The target was a bacterial MOSC domain-containing protein: MMGKIIAIFIRPQVGQPTRALSEVHVVPGRGLEGDHYYLKIGYPERKIDASREVTLVEIESIEAVRRDYKIPLDLGDTRRNLVTQDVPLNHLVGKTFRVGEVTMQGIRLCEPCSHLAELTQQPVLPALVHRGGLRAQVLTEGNLRVGDNIEISEEAQTKSL

The starting design was a minibinder of 63 residues: GSEEEPAALDNFLDYLDDMTIEQLEEFLANGGRDPNVDFPGISRAEIIEFAEAQLKYALAQQQ

Predicted structure:
């Protein structure tokens, strides 16, 4: 199964909107270069686990919110780093997968929070339950570009070995 | 399946990431409380620790 990166976002400044990028360097243990998680070395949240290194969301979920709830949700409004197409992110918890030449491991699902509902003045919580995306750990260093392929191994889709 | 306890901490940290310096200062002045948001499974001490660290980070970014 093969999908692709539709968009890349970082949030370099506290309390500010995300910034769209065409390309980004990605580092194990740090996430996306310039993102808040990347910059917060030595802060207590980094000591919890690797699940905050990278976040991903399906464009299909964003399109479903627009269609079904009539919410004008922009790609960067989810606060996720990578917007994907044709990737079943919910199936990737505990699995390794490739994003361009970077290998990642899914850690757990993102769920929407009540703060997003306040920001949009819309019922985004029901719209994004169980489709809010995936938190992932970076396993190999590399660059990602909009349009890069996302590849899921047969082991991530079927029986192991 | 989903796991709710790590999700609660993730949600709290995401909540802090969207706050401005003024919002963080007000949050801490109110004892780390928001009447519209509940963070079950996170101790009062942890809430204060993470919010103070976030404020420190935000202030350092201005320099």
């Amino acid at each position: 199964m093969m999908g692709k990166i539709i968009a890349i976002f970082i949030r370099p400044q506290v309390g500010q909107p995300t910034r769209a990028l065409s390309e980004v360097h990605v580092v194990p243990g740090r996430g996306l270069e310039g993102d808040h998680y990347y910059l917060k070395i030595g802060y207590p949240e980094r000591k919890i686990d690797a699940s905050r290194e990278v976040t991903l969301v399906e464009i299909e979920s964003i399109e479903a919110v627009r269609r079904d709830y009539k919410i004008p949700l922009d790609l960067g409004d989810t606060r996720r780093n990578l917007v994907t197409q044709d990737v079943p992110l919910n199936h990737l918890v505990g699995k390794t997968f490739r994003v361009g030449e970077v290998t990642m491991q899914g850690i757990r699902l993102c769920e929407p929070c009540s703060h997003l509902a306040e920001l949009t003045q819309q019922p985004v919580l029901p719209a994004l339950v169980h489709r809010g995306g995936l938190r992932a750990q970076v396993l190999t260093e590399g660059n990602l570009r909009v349009g890069d392929n996302i590849e899921i191994s047969e082991e991530a889709q079927t029986k192991s070995l | 399946g989903s796991e709710e306890e790590p999700a609660a901490l993730d949600n709290f940290l995401d909540y802090l990431d969207d706050m401005t310096i003024e919002q963080l200062e007000e949050f801490l002045a109110n004892g780390g409380r928001d009447p519209n948001v509940d963070f079950p499974g996170i101790s009062r001490a942890e809430i204060i620790e993470f919010a103070e660290a976030q404020l420190k980070y935000a202030l350092a970014q201005q320099q």

The site was rich in positive charge. Target Arg11, Arg52, Arg79, Arg108 and Arg135 faced the binder's first helix, which presented Asp10, Asp14, Asp17 and Asp18. The binder's third helix lay against the target's Pro12 to Val14 loop and a patch formed by target Leu39, Lys40 and Tyr43. None of the binders was made or assayed, so all structures and binding effects are predictions.

Each mutant was compared with the parent sequence, the best design up to that point, and all substitutions were in the binder. The first, p.Pro6Asp, replaced a first-helix proline that rested on target Arg108. Predicted binding went up, and the mutant became the parent sequence. Asp6 kept the packing and added a salt bridge to that arginine. Either the charge pair or the removal of a residue that tends to disturb helices could have accounted for the gain.

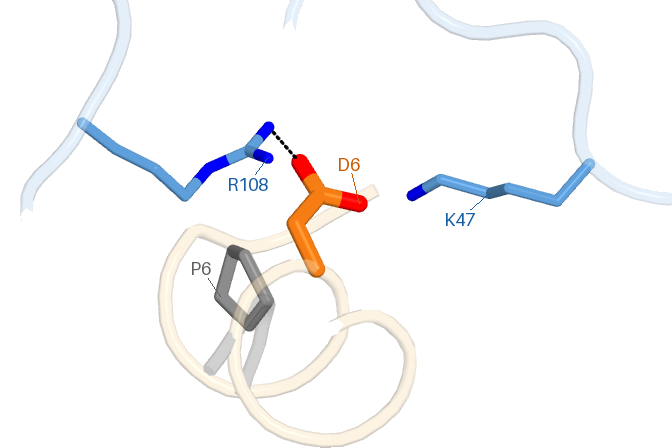
The p.Pro6Asp substitution, with the old side chain in gray, the new one in orange, and target Lys47 and Arg108 in blue. Only one of the repeated predictions is pictured each time, with dashes for its possible hydrogen bonds; the text follows the consensus of the predictions, so the two can differ.

In p.Glu3Ser + p.Tyr15Phe + p.Leu24Tyr + p.Arg44Glu, only Tyr15 of the replaced residues had a steady partner, target His115. The mutant showed a large loss in predicted affinity and was set aside. Phe15 made no lasting contact, while Tyr24 reached target Val14. The tyrosine hydroxyl may have helped seat the ring, but its effect could not be separated from the other changes.

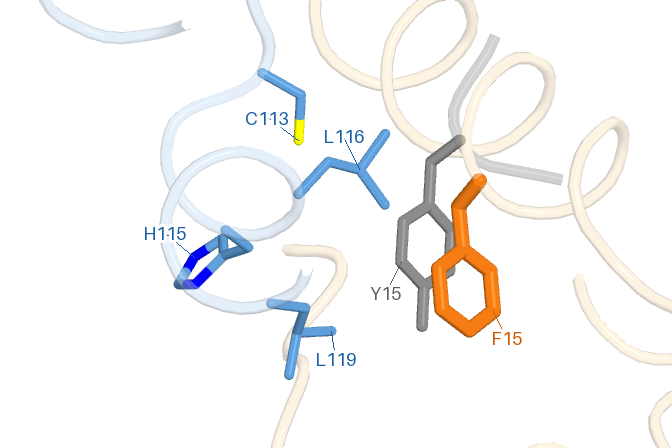
The p.Tyr15Phe substitution beside target Cys113, His115, Leu116 and Leu119.

The mutant p.Asp6Arg + p.Met19Trp + p.Tyr57Glu + p.Gln61Gly altered the partner of target Arg108, a loop methionine that grazed target Val14 and Gly15, and two third-helix residues. Tyr57 had packed against target Val14, Lys40 and Tyr43, and Gln61 had hydrogen-bonded to the backbone of target Pro12 and Val14. Modeling suggested that the binder lost much of its affinity, and the parent sequence stood. The binder shifted, Arg6 paired with target Asp49 but came close to target Arg52, and Gly61 lacked the hydrogen bonds. Losing both an aromatic ring and a polar anchor from one helix probably contributed.

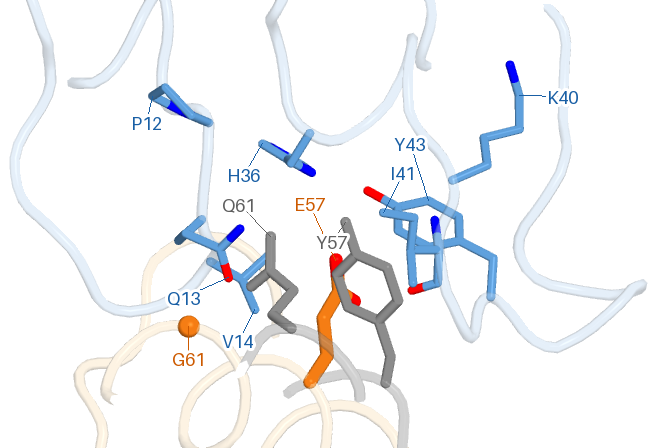
The p.Tyr57Glu + p.Gln61Gly substitutions with target Pro12, Gln13, Val14, Lys40 and Tyr43.

When introduced at an alanine that only brushed target Arg108, p.Ala7Gln had no appreciable effect on predicted binding and was not retained. The longer side chain reached target Glu111, a contact that apparently added little.

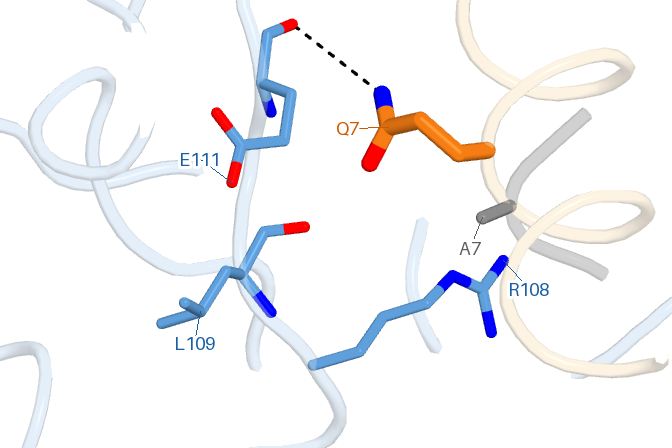
The p.Ala7Gln substitution near target Arg108, Leu109 and Glu111.

In p.Asp6Ala + p.Glu22Ala + p.Gln54Asn + p.Lys56Glu, Asp6 had paired with target Arg108 and Gln54 had hydrogen-bonded to target Lys40, while the other two had no steady partners. Computed affinity held about steady, and the parent sequence was kept. In a shifted pose, Asn54 bonded to target Lys47, and Ala6 lay against target Arg108 without a salt bridge. The lost interactions were perhaps dispensable, or offset by new ones.

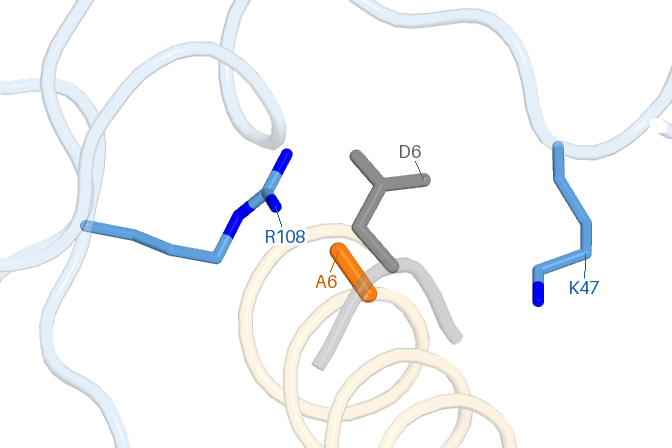
The p.Asp6Ala substitution of this combination, with target Lys47 and Arg108.

On its own, p.Asp6Ala removed the same carboxylate from beside target Arg108. Predicted binding stayed about where it was, and Asp6 remained in the parent sequence. Ala6 scarcely touched the arginine. Since alanine served about as well as aspartate, the earlier gain probably owed more to removing proline than to forming a salt bridge.

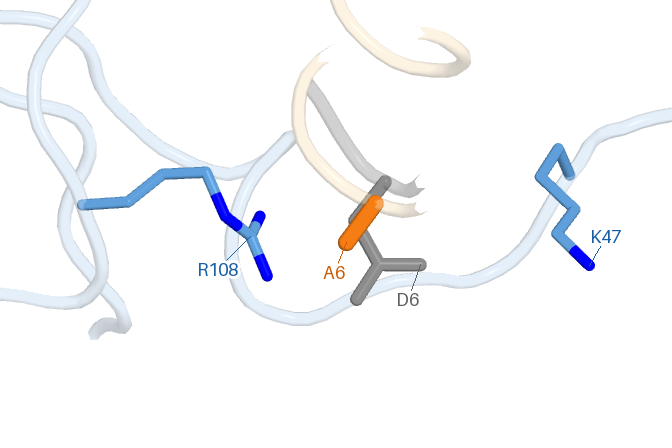
The single p.Asp6Ala substitution with target Lys47 and Arg108.

The mutant p.Asp6Ala + p.Ala7Gln + p.Leu9Lys + p.Tyr57Phe changed both residues near target Arg108, together with Leu9, which lay against target Lys47, and Tyr57, on target Val14, Lys40 and Tyr43. It showed a gain in predicted affinity and became the parent sequence. Lys9 formed a salt bridge with target Asp49, and Phe57 kept the tyrosine's partners while also meeting target Leu39. The first two substitutions had been neutral singly, which pointed to the new charge pair or the more hydrophobic ring, although neither was examined alone.

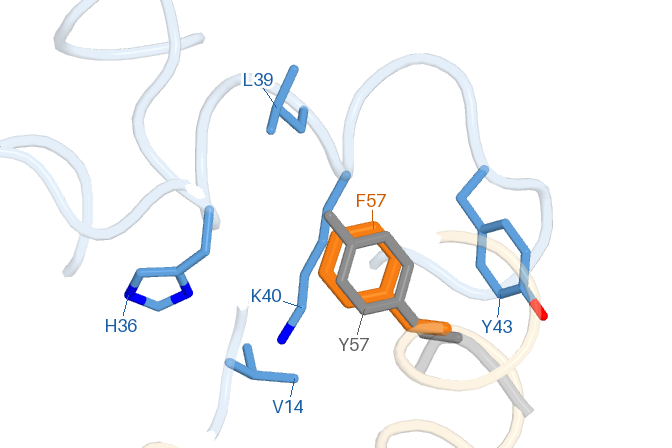
The p.Tyr57Phe substitution among target Val14, His36, Leu39, Lys40 and Tyr43.

Next, p.Gln61Trp replaced the glutamine that rested on target Gln13 and bonded to the backbone on either side of it. Modeling indicated a large loss of affinity, and Gln61 was kept. Trp61 lay against target Leu39 and made neither hydrogen bond. A glutamine amide can both donate and accept such bonds, and hydrophobic packing seemed a poor exchange for them.

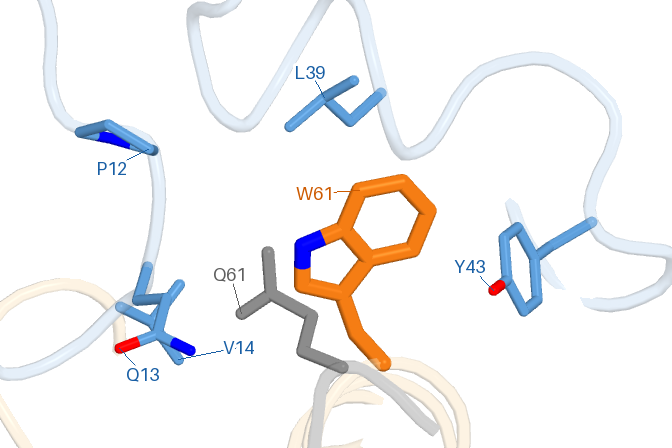
The p.Gln61Trp substitution with target Pro12, Gln13, Val14 and Leu39.

Introduced where a first-helix asparagine packed against target Cys113, p.Asn11Ser left predicted binding essentially unchanged and was not carried forward. The shorter serine only skimmed the cysteine, while binder Gln7 gained a hydrogen bond to the backbone of target Leu109. The asparagine's contact appeared minor or easily compensated.

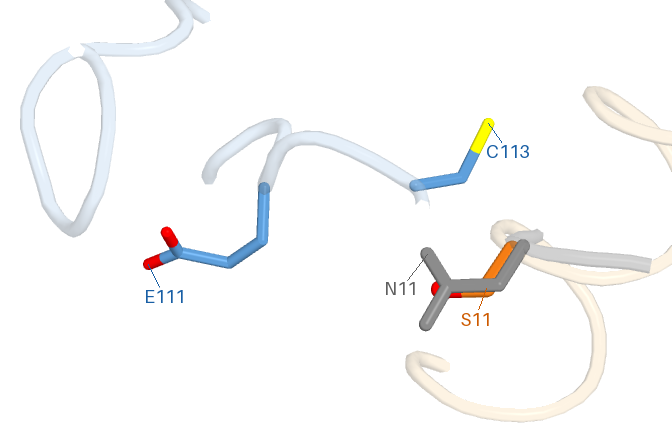
The p.Asn11Ser substitution beside target Glu111 and Cys113.

In p.Ala6Leu + p.Leu13Val + p.Val37Thr + p.Phe57Tyr, the old residues had touched, respectively, target Arg108, Arg52, His115 and the patch around Leu39. Computed affinity went down, and the parent sequence stood. Leu6 and Val13 added contacts with target Ile48 and Glu45, and Tyr57 kept the ring's partners, but Thr37 in the binder's loop lost its contact. That loss, or valine's weak helix propensity at position 13, may have outweighed the added packing.

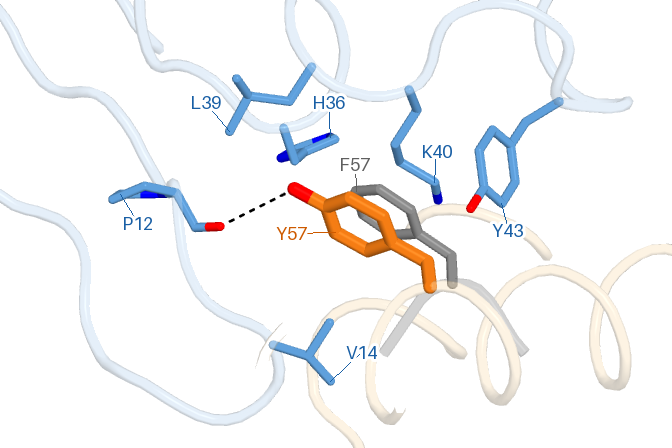
The p.Phe57Tyr substitution with target Val14, Leu39, Lys40 and Tyr43.

The substitution p.Ala8Asp fell on a first-helix residue with no steady target contact. Predicted binding rose, and this mutant became the parent sequence. Asp8 had no steady partner either. Nearby, binder Asp10 exchanged its salt bridge to target Arg52 for a backbone hydrogen bond and no longer sat close to target Asp49. The contacts did not clearly explain the gain, though long-range attraction to the basic site was a possible cause.

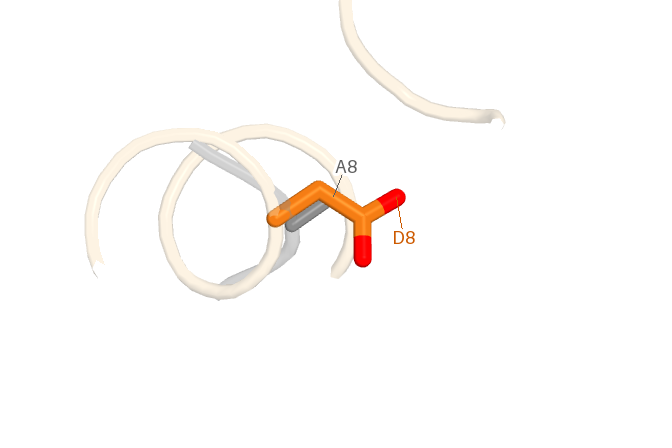
The p.Ala8Asp substitution, with no target residue near enough to be drawn.

In p.Asp18Tyr + p.Asn36Tyr + p.Phe50Ile + p.Phe57Trp, Asp18 had formed salt bridges with target Arg11 and Arg79, and Asn36 had grazed target Ser114 and Glu118. Phe50 had rested on target Pro44 and Ile48, and Phe57 on the target's Leu39 patch. The mutant fell far below the parent sequence in predicted affinity and was dropped. Tyr18 lost both salt bridges, and neither Tyr36 nor Ile50 held a contact, although Trp57 additionally reached target His36. The missing charge pairs were a likely cause, possibly compounded by the lost packing.

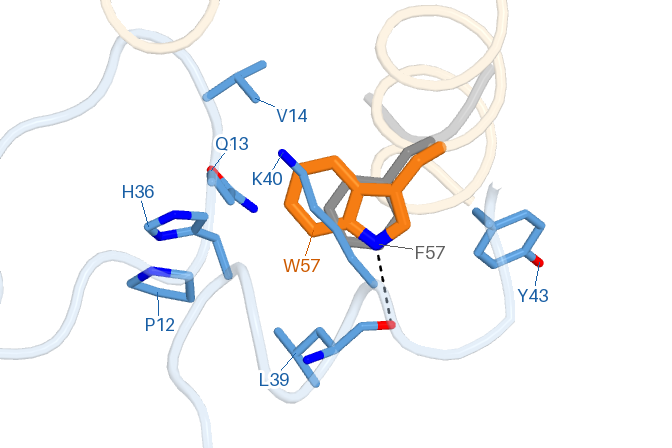
The p.Phe57Trp substitution among target Val14, His36, Leu39, Lys40 and Tyr43.

The mutant p.Ala6Val + p.Leu13Ile + p.Asp18Pro + p.Phe57Tyr changed the same aspartate and ring, along with Ala6 on target Arg108 and Leu13 on target Glu45 and Arg52. Modeling suggested a steep loss of affinity, and the parent sequence was kept. Pro18 formed no salt bridges, Ile13 lost touch with target Glu45, and Tyr57 with target Tyr43. This again implicated Asp18, although a proline and two β-branched residues could also have strained the first helix.

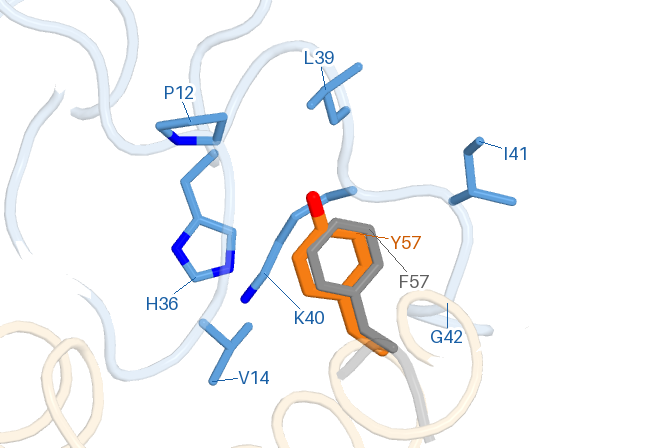
The p.Phe57Tyr substitution near target Val14, His36, Leu39 and Lys40.

The substitution p.Asp10Ile removed the aspartate that bridged target Arg108 and Arg135. Once introduced, it impaired predicted binding and was not retained. Ile10 packed against both arginines and against target Ile48 and Arg52, but nonpolar contact apparently could not replace charge pairing in so basic a region.

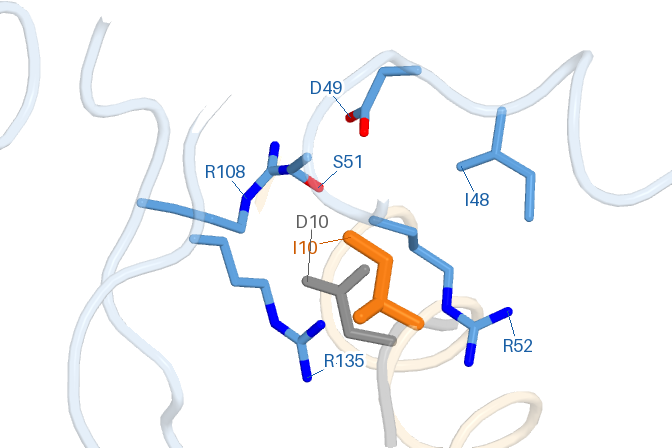
The p.Asp10Ile substitution among target Ile48, Arg52, Arg108 and Arg135.

Under p.Phe57Leu, which replaced the ring lying on target Val14, Leu39, Lys40 and Tyr43, computed affinity declined, and Phe57 stayed. The binder shifted, and Leu57 exchanged target Val14 and Leu39 for target Glu45 and Arg46. The smaller side chain was probably unable to span the patch as a flat ring did.

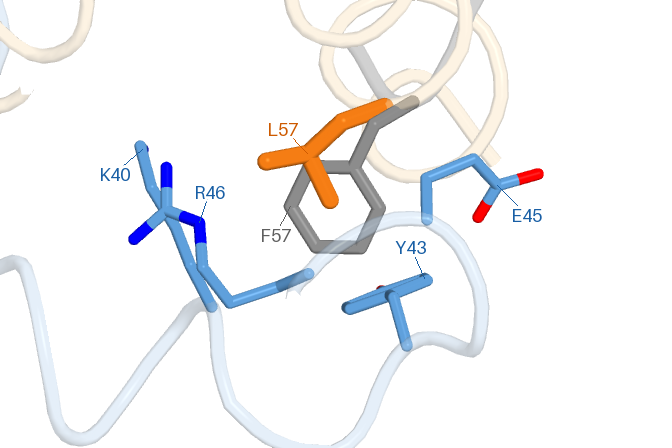
The p.Phe57Leu substitution, with the old binder laid onto the new pose, beside target Lys40, Tyr43, Glu45 and Arg46.

The substitution p.Asp18Glu added one methylene to the side chain paired with target Arg11 and Arg79. Predicted binding went down, and Asp18 was kept. Glu18 preserved both salt bridges and added packing against target Arg79 and His115, so its own contacts did not explain the decline. Greater flexibility may have carried a cost, as may small adjustments elsewhere, where binder Leu13 and Phe50 each lost a contact.

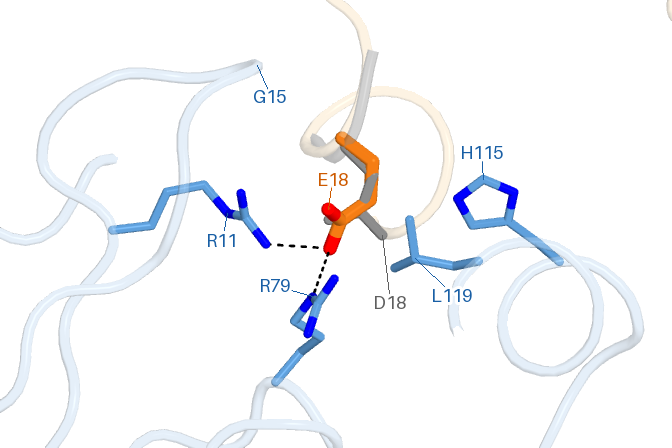
The p.Asp18Glu substitution with target Arg11, Arg79, His115 and Leu119.

The best design overall was therefore the one obtained with p.Ala8Asp. It differed from the start by p.Pro6Ala + p.Ala7Gln + p.Ala8Asp + p.Leu9Lys + p.Tyr57Phe and was predicted to bind far better, through a confidently modeled interface.

Its sequence was: GSEEEAQDKDNFLDYLDDMTIEQLEEFLANGGRDPNVDFPGISRAEIIEFAEAQLKFALAQQQ

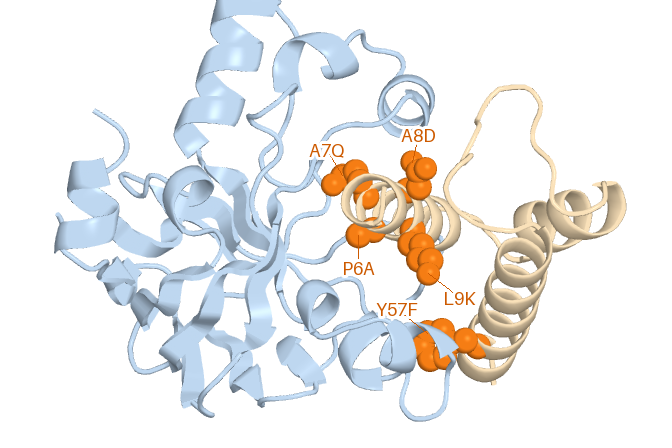
The whole final complex, with the target in pale blue, the binder in pale orange, and side chains that differ from the start as orange spheres.

Taken together, the predictions favored an acidic first helix against this target's basic residues. Binder Asp10 paired with target Arg108 and Arg135, and binder Asp18 with target Arg11 and Arg79, where even glutamate was less suitable. Binder Asp14 and Asp17, never varied, completed the network with target Lys40, Arg52 and Arg135. On the third helix, the predictions favored an aromatic ring at position 57, phenylalanine in the best design, and glutamine at 61 to bond with the target's loop backbone. They also favored alanine or aspartate over proline at binder position 6 and aspartate at 8, while 7 and 11 tolerated the polar replacements tried. Support for binder Lys9, Tyr15, Val37 and Phe50 came only from combined substitutions. The changes to avoid, by these predictions, were trading the central salt bridges or backbone hydrogen bonds for hydrophobic bulk, and replacing the ring at 57 with a smaller side chain.